Mutating a minibinder against a Hyphomicrobiales cytochrome c

The starting design was a helical, 75-residue minibinder set against a cytochrome c from Hyphomicrobiales, mainly through its first, second and fifth helices and its tail.

Target sequence: MRAGLVAISILFGSFLMTSTHAAPNSSVRRGQQMAKANCAICHSIDKRSESTDKEAPPFRELKNRYPLDSLEEAFAEGLSTSHPRMPIFKIENPQGISDFINFLKSL

Starting binder: GKKKAIEMILELAKKDEKIRGAIKYYAIRRREGKEAAEKFKKEFEKKPKEFSEEELRSFLEELRPKDLAAIAMQN

Computed backbone of the complex, before any changes:
Amino acid sequence: MRAGLVAISILFGSFLMTSTHAAPNSSVRRGQQMAKANCAICHSIDKRSESTDKEAPPFRELKNRYPLDSLEEAFAEGLSTSHPRMPIFKIENPQGISDFINFLKSL
Amino acid sequence: GKKKAIEMILELAKKDEKIRGAIKYYAIRRREGKEAAEKFKKEFEKKPKEFSEEELRSFLEELRPKDLAAIAMQN
């Protein structure tokens, strides 16, 4: 009956399975950069400061006023307000929308 | 979704007459245009009108996500 083969004992070396998900920090940081470039002249975008424009709510308050995930539709359509100094704000890139919302959630 | 956004805005409206005015402003802006909405805004600032919760909900249900978000961001 069959001669037994020598078992191959080649262990592929231990490889650490590193999950390389996009870290929340990098998404948050991209969203923060977007807010700094487009919003910070009027809105507070940190946890403490006051907005320079009193009619521009600090971003940290937005989660108490509107469901943050629902802002996805608003940013995709282009946000337009009655305030003459706030331009229409539209985010064309879906990842940019996600990054911005992740930044808002971090506050 | 839109239903939760409307409910959160209605809670803001209970305590803030600026939010109540903004709801109607955006309803007028959508139906009749910016000039009519600006006229309403000036008159509302002088003499605020009352709106029932049912009226406010009806106005909000007509609005787009971007209008709802703009109302919620009013200070």

The binder's first helix lay along the target's Asn64 to Pro67, and its second met Ser80 to Ser82. Its fifth helix touched target residues including Tyr66, Glu77 and Leu79, while its tail reached Arg65 and the loop around Lys54. All structures and binding outcomes here were computed by a model, and none was measured experimentally. Each design was made from the best binder so far, the baseline, and compared with it.

The first design changed tyrosine 26 to glutamate and glutamate 38 to glutamine. Tyr26 had rested on the target's Thr81 and hydrogen bonded to the Ser82 backbone, while Glu38 had no lasting contact. The pair was predicted to be harmless but no help, and was not kept. Both new residues only grazed the target's Ser82. A new bond from the binder's Gln74 to that serine may have offset lost contacts.

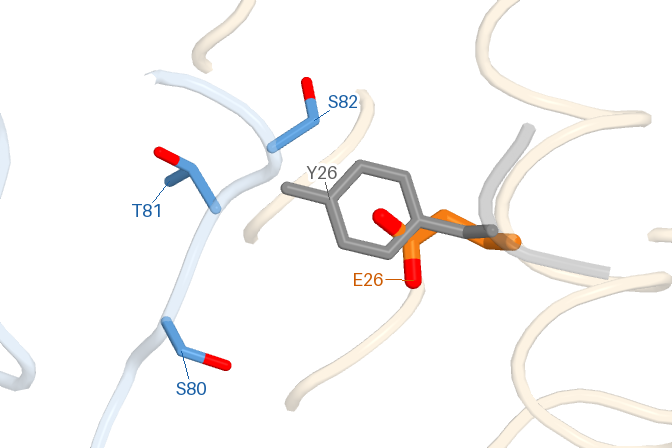
Tyrosine 26 to glutamate near the target's Ser80, Thr81 and Ser82, with the old side chain gray, the new one orange and target residues blue. Each close-up shows one of several predicted models, with close polar atoms joined by dashes; some don't hold up in repeat predictions, and the text doesn't count them.

Next came methionine 8 to phenylalanine, at a first-helix position lying against the target's Asn64, Arg65, Tyr66 and Pro67. This was predicted to weaken binding and was dropped. The ring touched the same residues, but the binder's Ala5 lost the target's Pro67, and its Asn75 lost Pro57. A rigid ring may fit this surface less comfortably than flexible methionine.

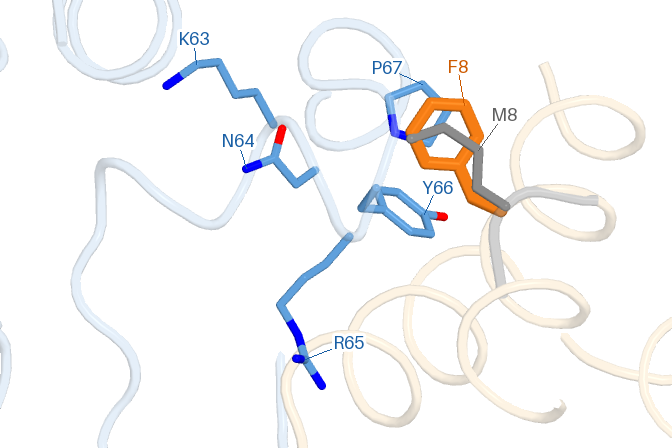
Methionine 8 to phenylalanine beside the target's Lys63 to Pro67.

Tyrosine 26 to phenylalanine removed just the hydroxyl from the residue touching the target's Thr81 and Ser82. The design was predicted to bind better and became the baseline. Phe26 packed against both, while the binder's Arg29 and Gln74 gained hydrogen bonds to the target backbone at Ser80 and Ser82, respectively. The hydroxyl seemed dispensable, and the plain ring may have let its neighbors settle closer.

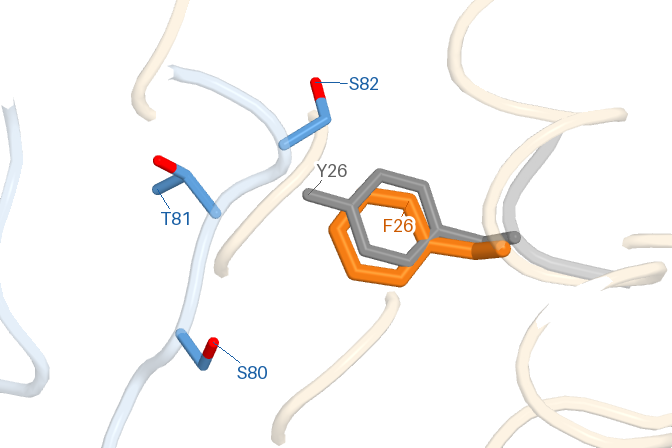
Tyrosine 26 to phenylalanine beside the target's Ser80, Thr81 and Ser82.

Four mutations then came together: lysine 2 to arginine, lysine 4 to glutamate, arginine 29 to lysine and phenylalanine 44 to tyrosine. Lys4 had touched the target's Pro67 and Arg29 had hydrogen bonded to Ser80; the others had no steady partner. The set was expected to help, and all four were carried forward. Glu4 stayed on the proline, while Lys29 merely brushed the target's Thr81. The target's Glu77 gained a salt bridge with the binder's Arg64, packing from Pro65 and a bond from the Lys66 backbone. That tighter grip may explain the gain, though no single mutation could be credited.

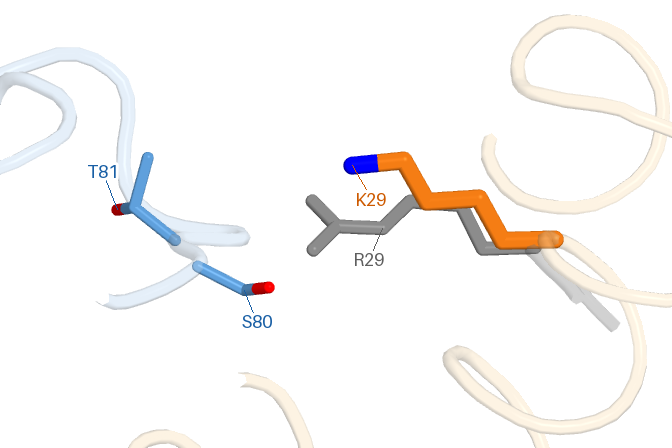
Arginine 29 to lysine near the target's Ser80 and Thr81.

Glutamate 4 to leucine was paired with arginine 64 to methionine. Glu4 had rested on the target's Pro67, and Arg64 had formed the salt bridge with Glu77. Binding was predicted to weaken sharply, and both were discarded. The model could not place the binder reliably. Methionine cannot supply arginine's charge, which offered a plausible cause, but the leucine may have contributed.

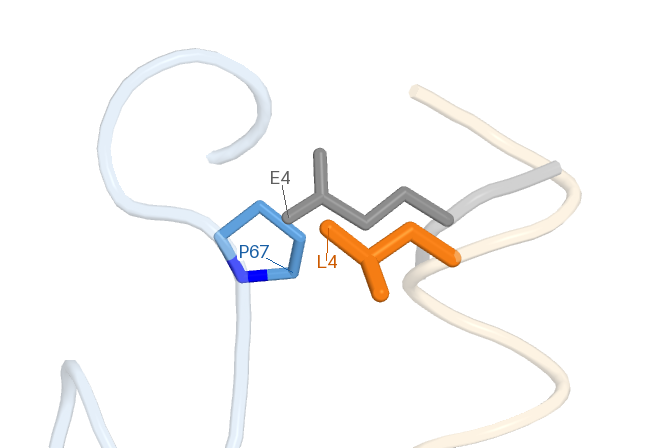
Glutamate 4 to leucine beside the target's Pro67.

Another design combined glutamate 4 to proline, alanine 5 to serine, lysine 29 to proline and alanine 69 to glutamate. On the target, Glu4 had touched Pro67, Ala5 Tyr66 and Pro67, and Ala69 Tyr66, while Lys29 skimmed Thr81. These mutations were expected to hurt badly and were dropped. No dependable binding arrangement emerged. Prolines can disrupt helices, and a charge may sit poorly against the tyrosine ring, but the effects could not be separated.

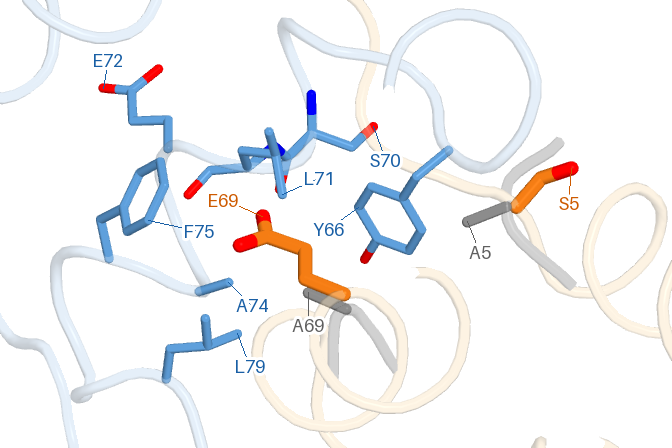
Alanine 69 to glutamate and alanine 5 to serine, overlaid on the earlier pose near target residues including Tyr66, Ser70 and Leu71.

Methionine 8 to phenylalanine returned alongside lysine 66 to serine. Met8 had covered the target's Asn64 to Pro67, and Lys66 had packed on Glu77 and Leu79, with backbone bonds to Glu77 and Ser80. The design was predicted to bind much worse and was set aside. Phe8 lost the target's Asn64. Ser66 bonded to the target's Glu77 but lost Leu79 and Ser80, and the binder's Phe26 and Asp67 also let go of Ser80. Loosening that loop probably added to the cost of Phe8.

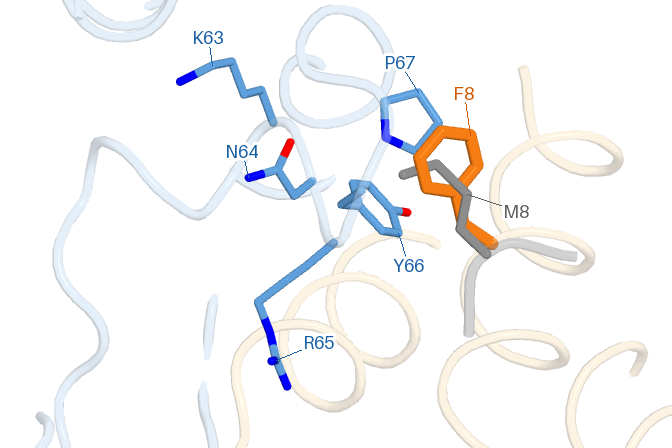
Methionine 8 to phenylalanine against the target's Lys63 to Pro67.

Isoleucine 19 to glutamine came with methionine 73 to tryptophan. Ile19 had only brushed the target's Arg65, whereas Met73 sat among the hydrophobic Leu62, Leu71 and Leu79. The pair was predicted to be harmful, so the baseline stayed. Gln19 remained marginal, and Trp73 additionally reached the target's Phe59, Phe75, Met86 and Phe100. However, the binder's Phe26 lost Ser80 and Ser82 on the target. The bulky ring may have displaced other contacts, although it was never tested alone.

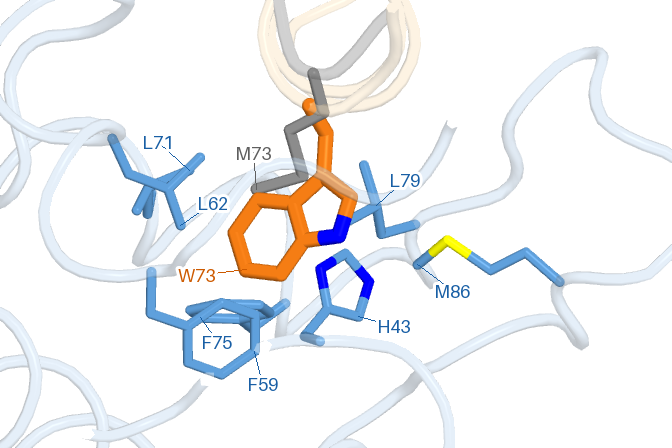
Methionine 73 to tryptophan among target residues including Phe59, Leu62, Leu71, Phe75 and Leu79.

The next design carried leucine 12 to methionine, isoleucine 19 to leucine, lysine 66 to tyrosine and alanine 72 to glycine. Leu12 and, faintly, Ile19 had touched the target's Arg65. Lys66 had held the target's Glu77, Leu79 and Ser80, and Ala72 had nestled against Arg65 and Tyr66. A large weakening of binding was predicted, and nothing was kept. The binder's position became uncertain. Replacing the lysine or loosening the fifth helix with glycine could each have been responsible.

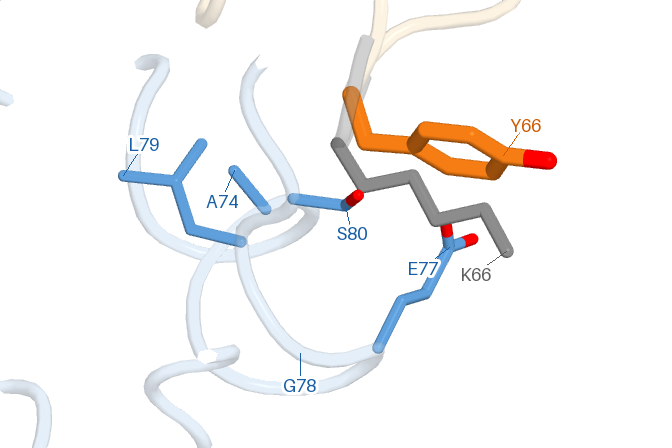
Lysine 66 to tyrosine near the target's Ala74 and Glu77 to Ser80.

Arginine 31 to glutamate reversed a second-helix charge that had no steady target contact. It was predicted to leave binding about the same and was not adopted. Glu31 also stayed clear of the target. A salt bridge appeared between the binder's Lys18 and the target's Glu55, without evident benefit.

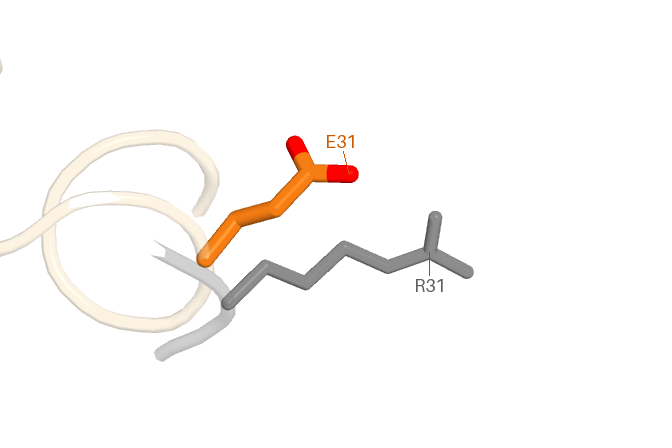
Arginine 31 to glutamate, with no target residue close enough to draw.

Glutamate 17 to lysine made the opposite swap on the same helix, also at a position without a lasting partner. This was expected neither to help nor to hurt, and the baseline stood. Lys17 found no partner either, which probably explained why its charge mattered little.

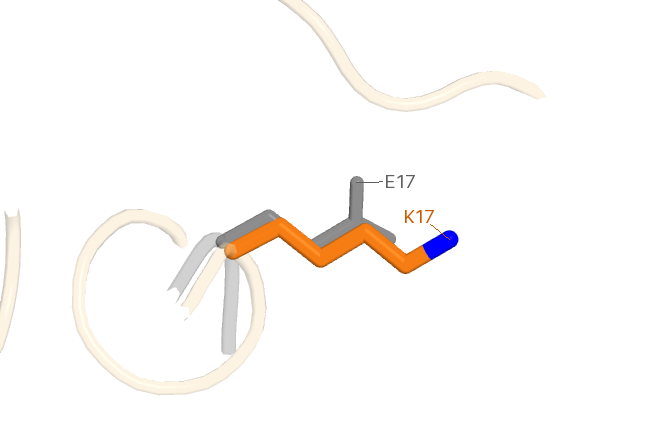
Glutamate 17 to lysine, with no target residue within drawing range.

Phenylalanine 59 to aspartate was combined with asparagine 75 to glutamine. The binder's Phe59 had no regular target contact, while Asn75 bonded to the target's Lys54 backbone and touched Glu55 and Pro57. Together they were predicted to strengthen binding, and this design became the baseline. Asp59 stayed off the target, and Gln75 kept the backbone bond and the proline contact. These contacts did not explain the gain or show which mutation produced it.

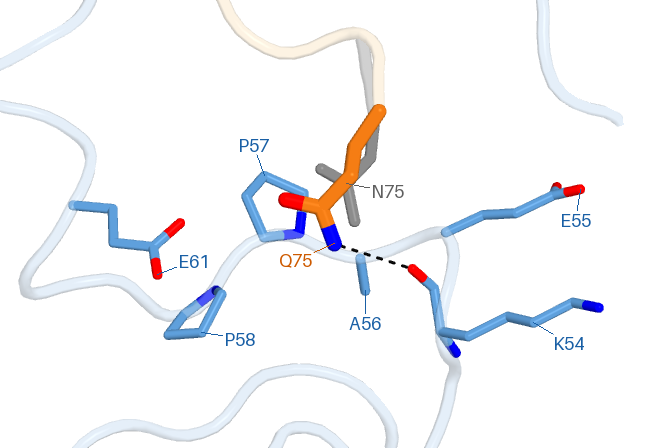
Asparagine 75 to glutamine beside the target's Lys54 to Pro58 and Glu61.

Alanine 72 to leucine enlarged a fifth-helix residue that packed on the target's Arg65 and Tyr66 and bonded to Arg65 through its own backbone. The mutation was predicted to be very harmful and was rejected. The model found no convincing placement for the binder. Most likely there was room for a methyl group here, but not for leucine.

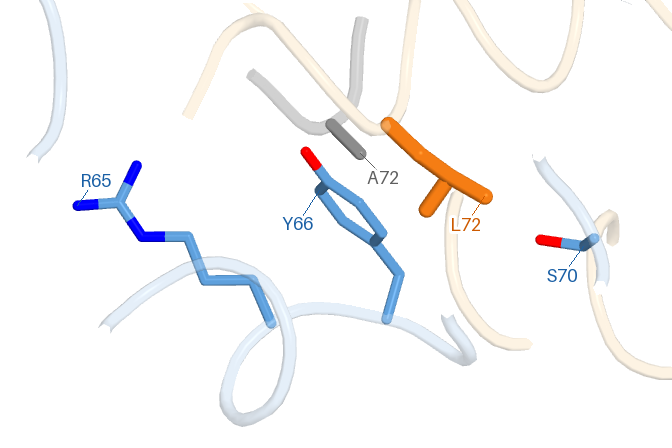
Alanine 72 to leucine near the target's Arg65, Tyr66 and Ser70.

Methionine 8 to leucine was tried with proline 65 to valine. Met8 had spanned the target's Asn64 to Pro67, and Pro65 had rested on Glu73 and Glu77. The design was predicted to bind far worse and was abandoned. Its position on the target was unresolved. Branched leucine may have fitted poorly, or losing proline may have altered the start of the fifth helix.

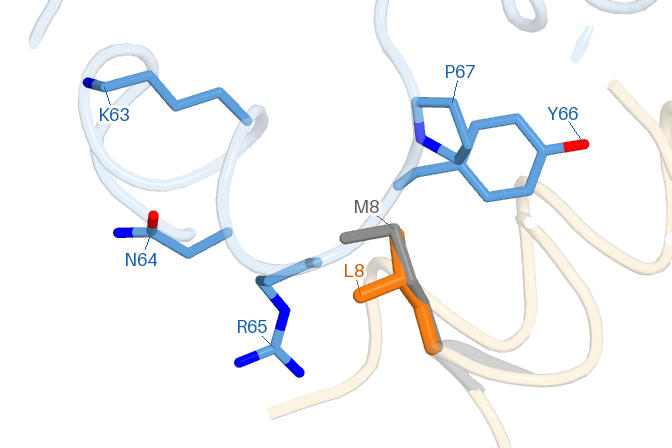
Methionine 8 to leucine beside the target's Lys63 to Pro67.

Glutamine 74 to phenylalanine replaced a tail residue that bonded to the target's Ser82 and, through its backbone, to Arg65. This was expected to hurt and was not retained. Phe74 kept the backbone bond and packed on the target's His83 and Met86, but the Ser82 bond disappeared, as did the bond from the binder's Gln75 to the target's Lys54. The added packing apparently could not repay those polar contacts.

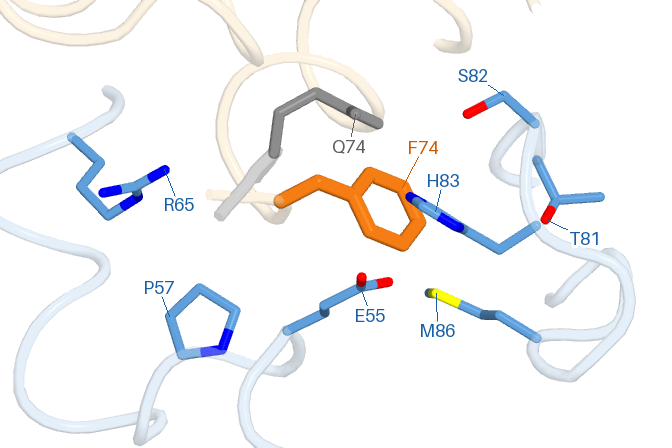
Glutamine 74 to phenylalanine near target residues including Arg65, Ser82, His83 and Met86.

Methionine 73 to phenylalanine altered the side chain lying against the target's Leu62 and Leu79. It was predicted to be harmless, with no clear gain, so methionine stayed. Phe73 kept both contacts and added the target's Tyr66 and Leu71. This hydrophobic patch seemed to accept a modest ring without rewarding it.

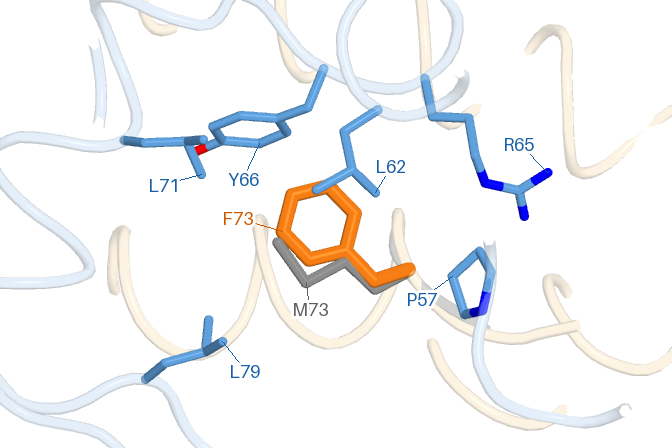
Methionine 73 to phenylalanine among target residues including Leu62, Tyr66, Leu71 and Leu79.

Glutamine 75 to leucine removed the side-chain amide that bonded to the target's Lys54 backbone beside Pro57. It was predicted to weaken binding greatly and was discarded. Leu75 moved to the target's Leu79, Thr81 and Met86, making backbone bonds along Thr81 to His83, and the binder's Gln74 lost its bond to the target's Arg65. Without its polar anchor, the tail apparently settled in a less favorable place.

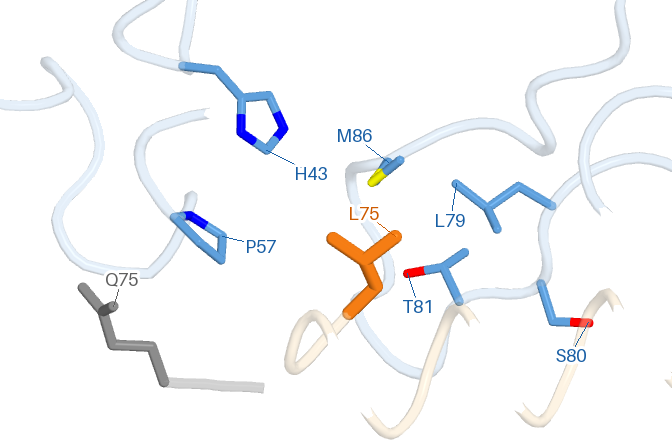
Glutamine 75 to leucine, with the old binder overlaid on the new pose, near target residues including Pro57, Leu79, Thr81 and Met86.

Alanine 5 to phenylalanine was paired with lysine 66 to aspartate. Ala5 had sat against the target's Tyr66 and Pro67, and Lys66 against Glu77, Leu79 and Ser80. Both were dropped, as the pair was expected to hurt severely. No trustworthy complex was obtained. The ring may have crowded a tight contact, and aspartate may have been repelled by the target's Glu77.

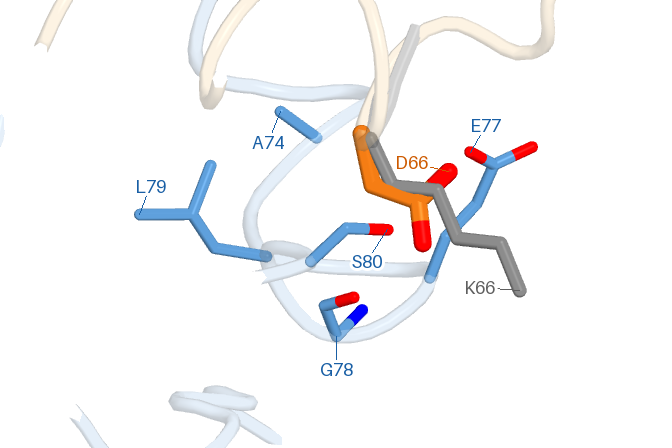
Lysine 66 to aspartate, overlaid on the earlier pose near the target's Ala74 and Glu77 to Ser80.

The best design overall was the baseline that gained Asp59 and Gln75, having already acquired Phe26, Arg2, Glu4, Lys29 and Tyr44. It was predicted to bind far better than the start, with a confidently modelled interface.

Final binder: GRKEAIEMILELAKKDEKIRGAIKYFAIKRREGKEAAEKFKKEYEKKPKEFSEEELRSDLEELRPKDLAAIAMQQ

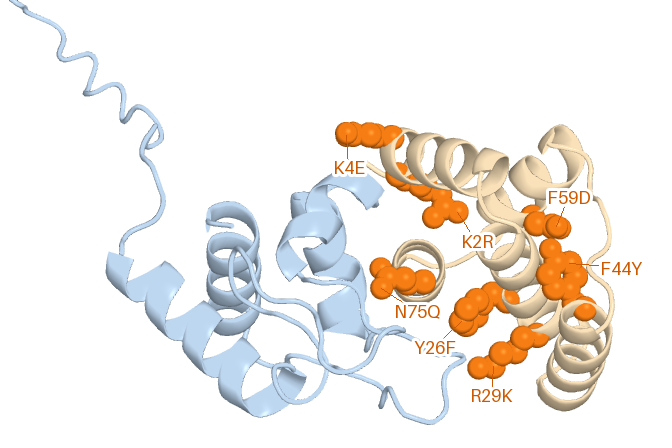
The final complex, with the target pale blue, the binder pale orange and side chains that differ from the start shown as orange spheres.

Against the target's Asn64 to Pro67, the predictions favored flexible methionine at binder position 8 and a small alanine at 72. The alanines at 5 and 69 also looked worth keeping, although they changed only alongside other mutations. The target's Leu62 and Leu79 suited a medium-sized hydrophobic residue at 73, either methionine or phenylalanine, and its Ser80 to Ser82 loop favored phenylalanine at 26.

Around the target's Glu77, the predictions favored the binder's Arg64, Pro65 and Lys66, again judged only from combined mutations. In the tail they favored amides at 74 and 75, able to bond to the target's Ser82 and Lys54 backbone. They argued against hydrophobic replacements in that tail, extra bulk at 8 or 72 and, less certainly, tryptophan at 73, prolines within the first two helices or losing the positive charges near the target's Glu77.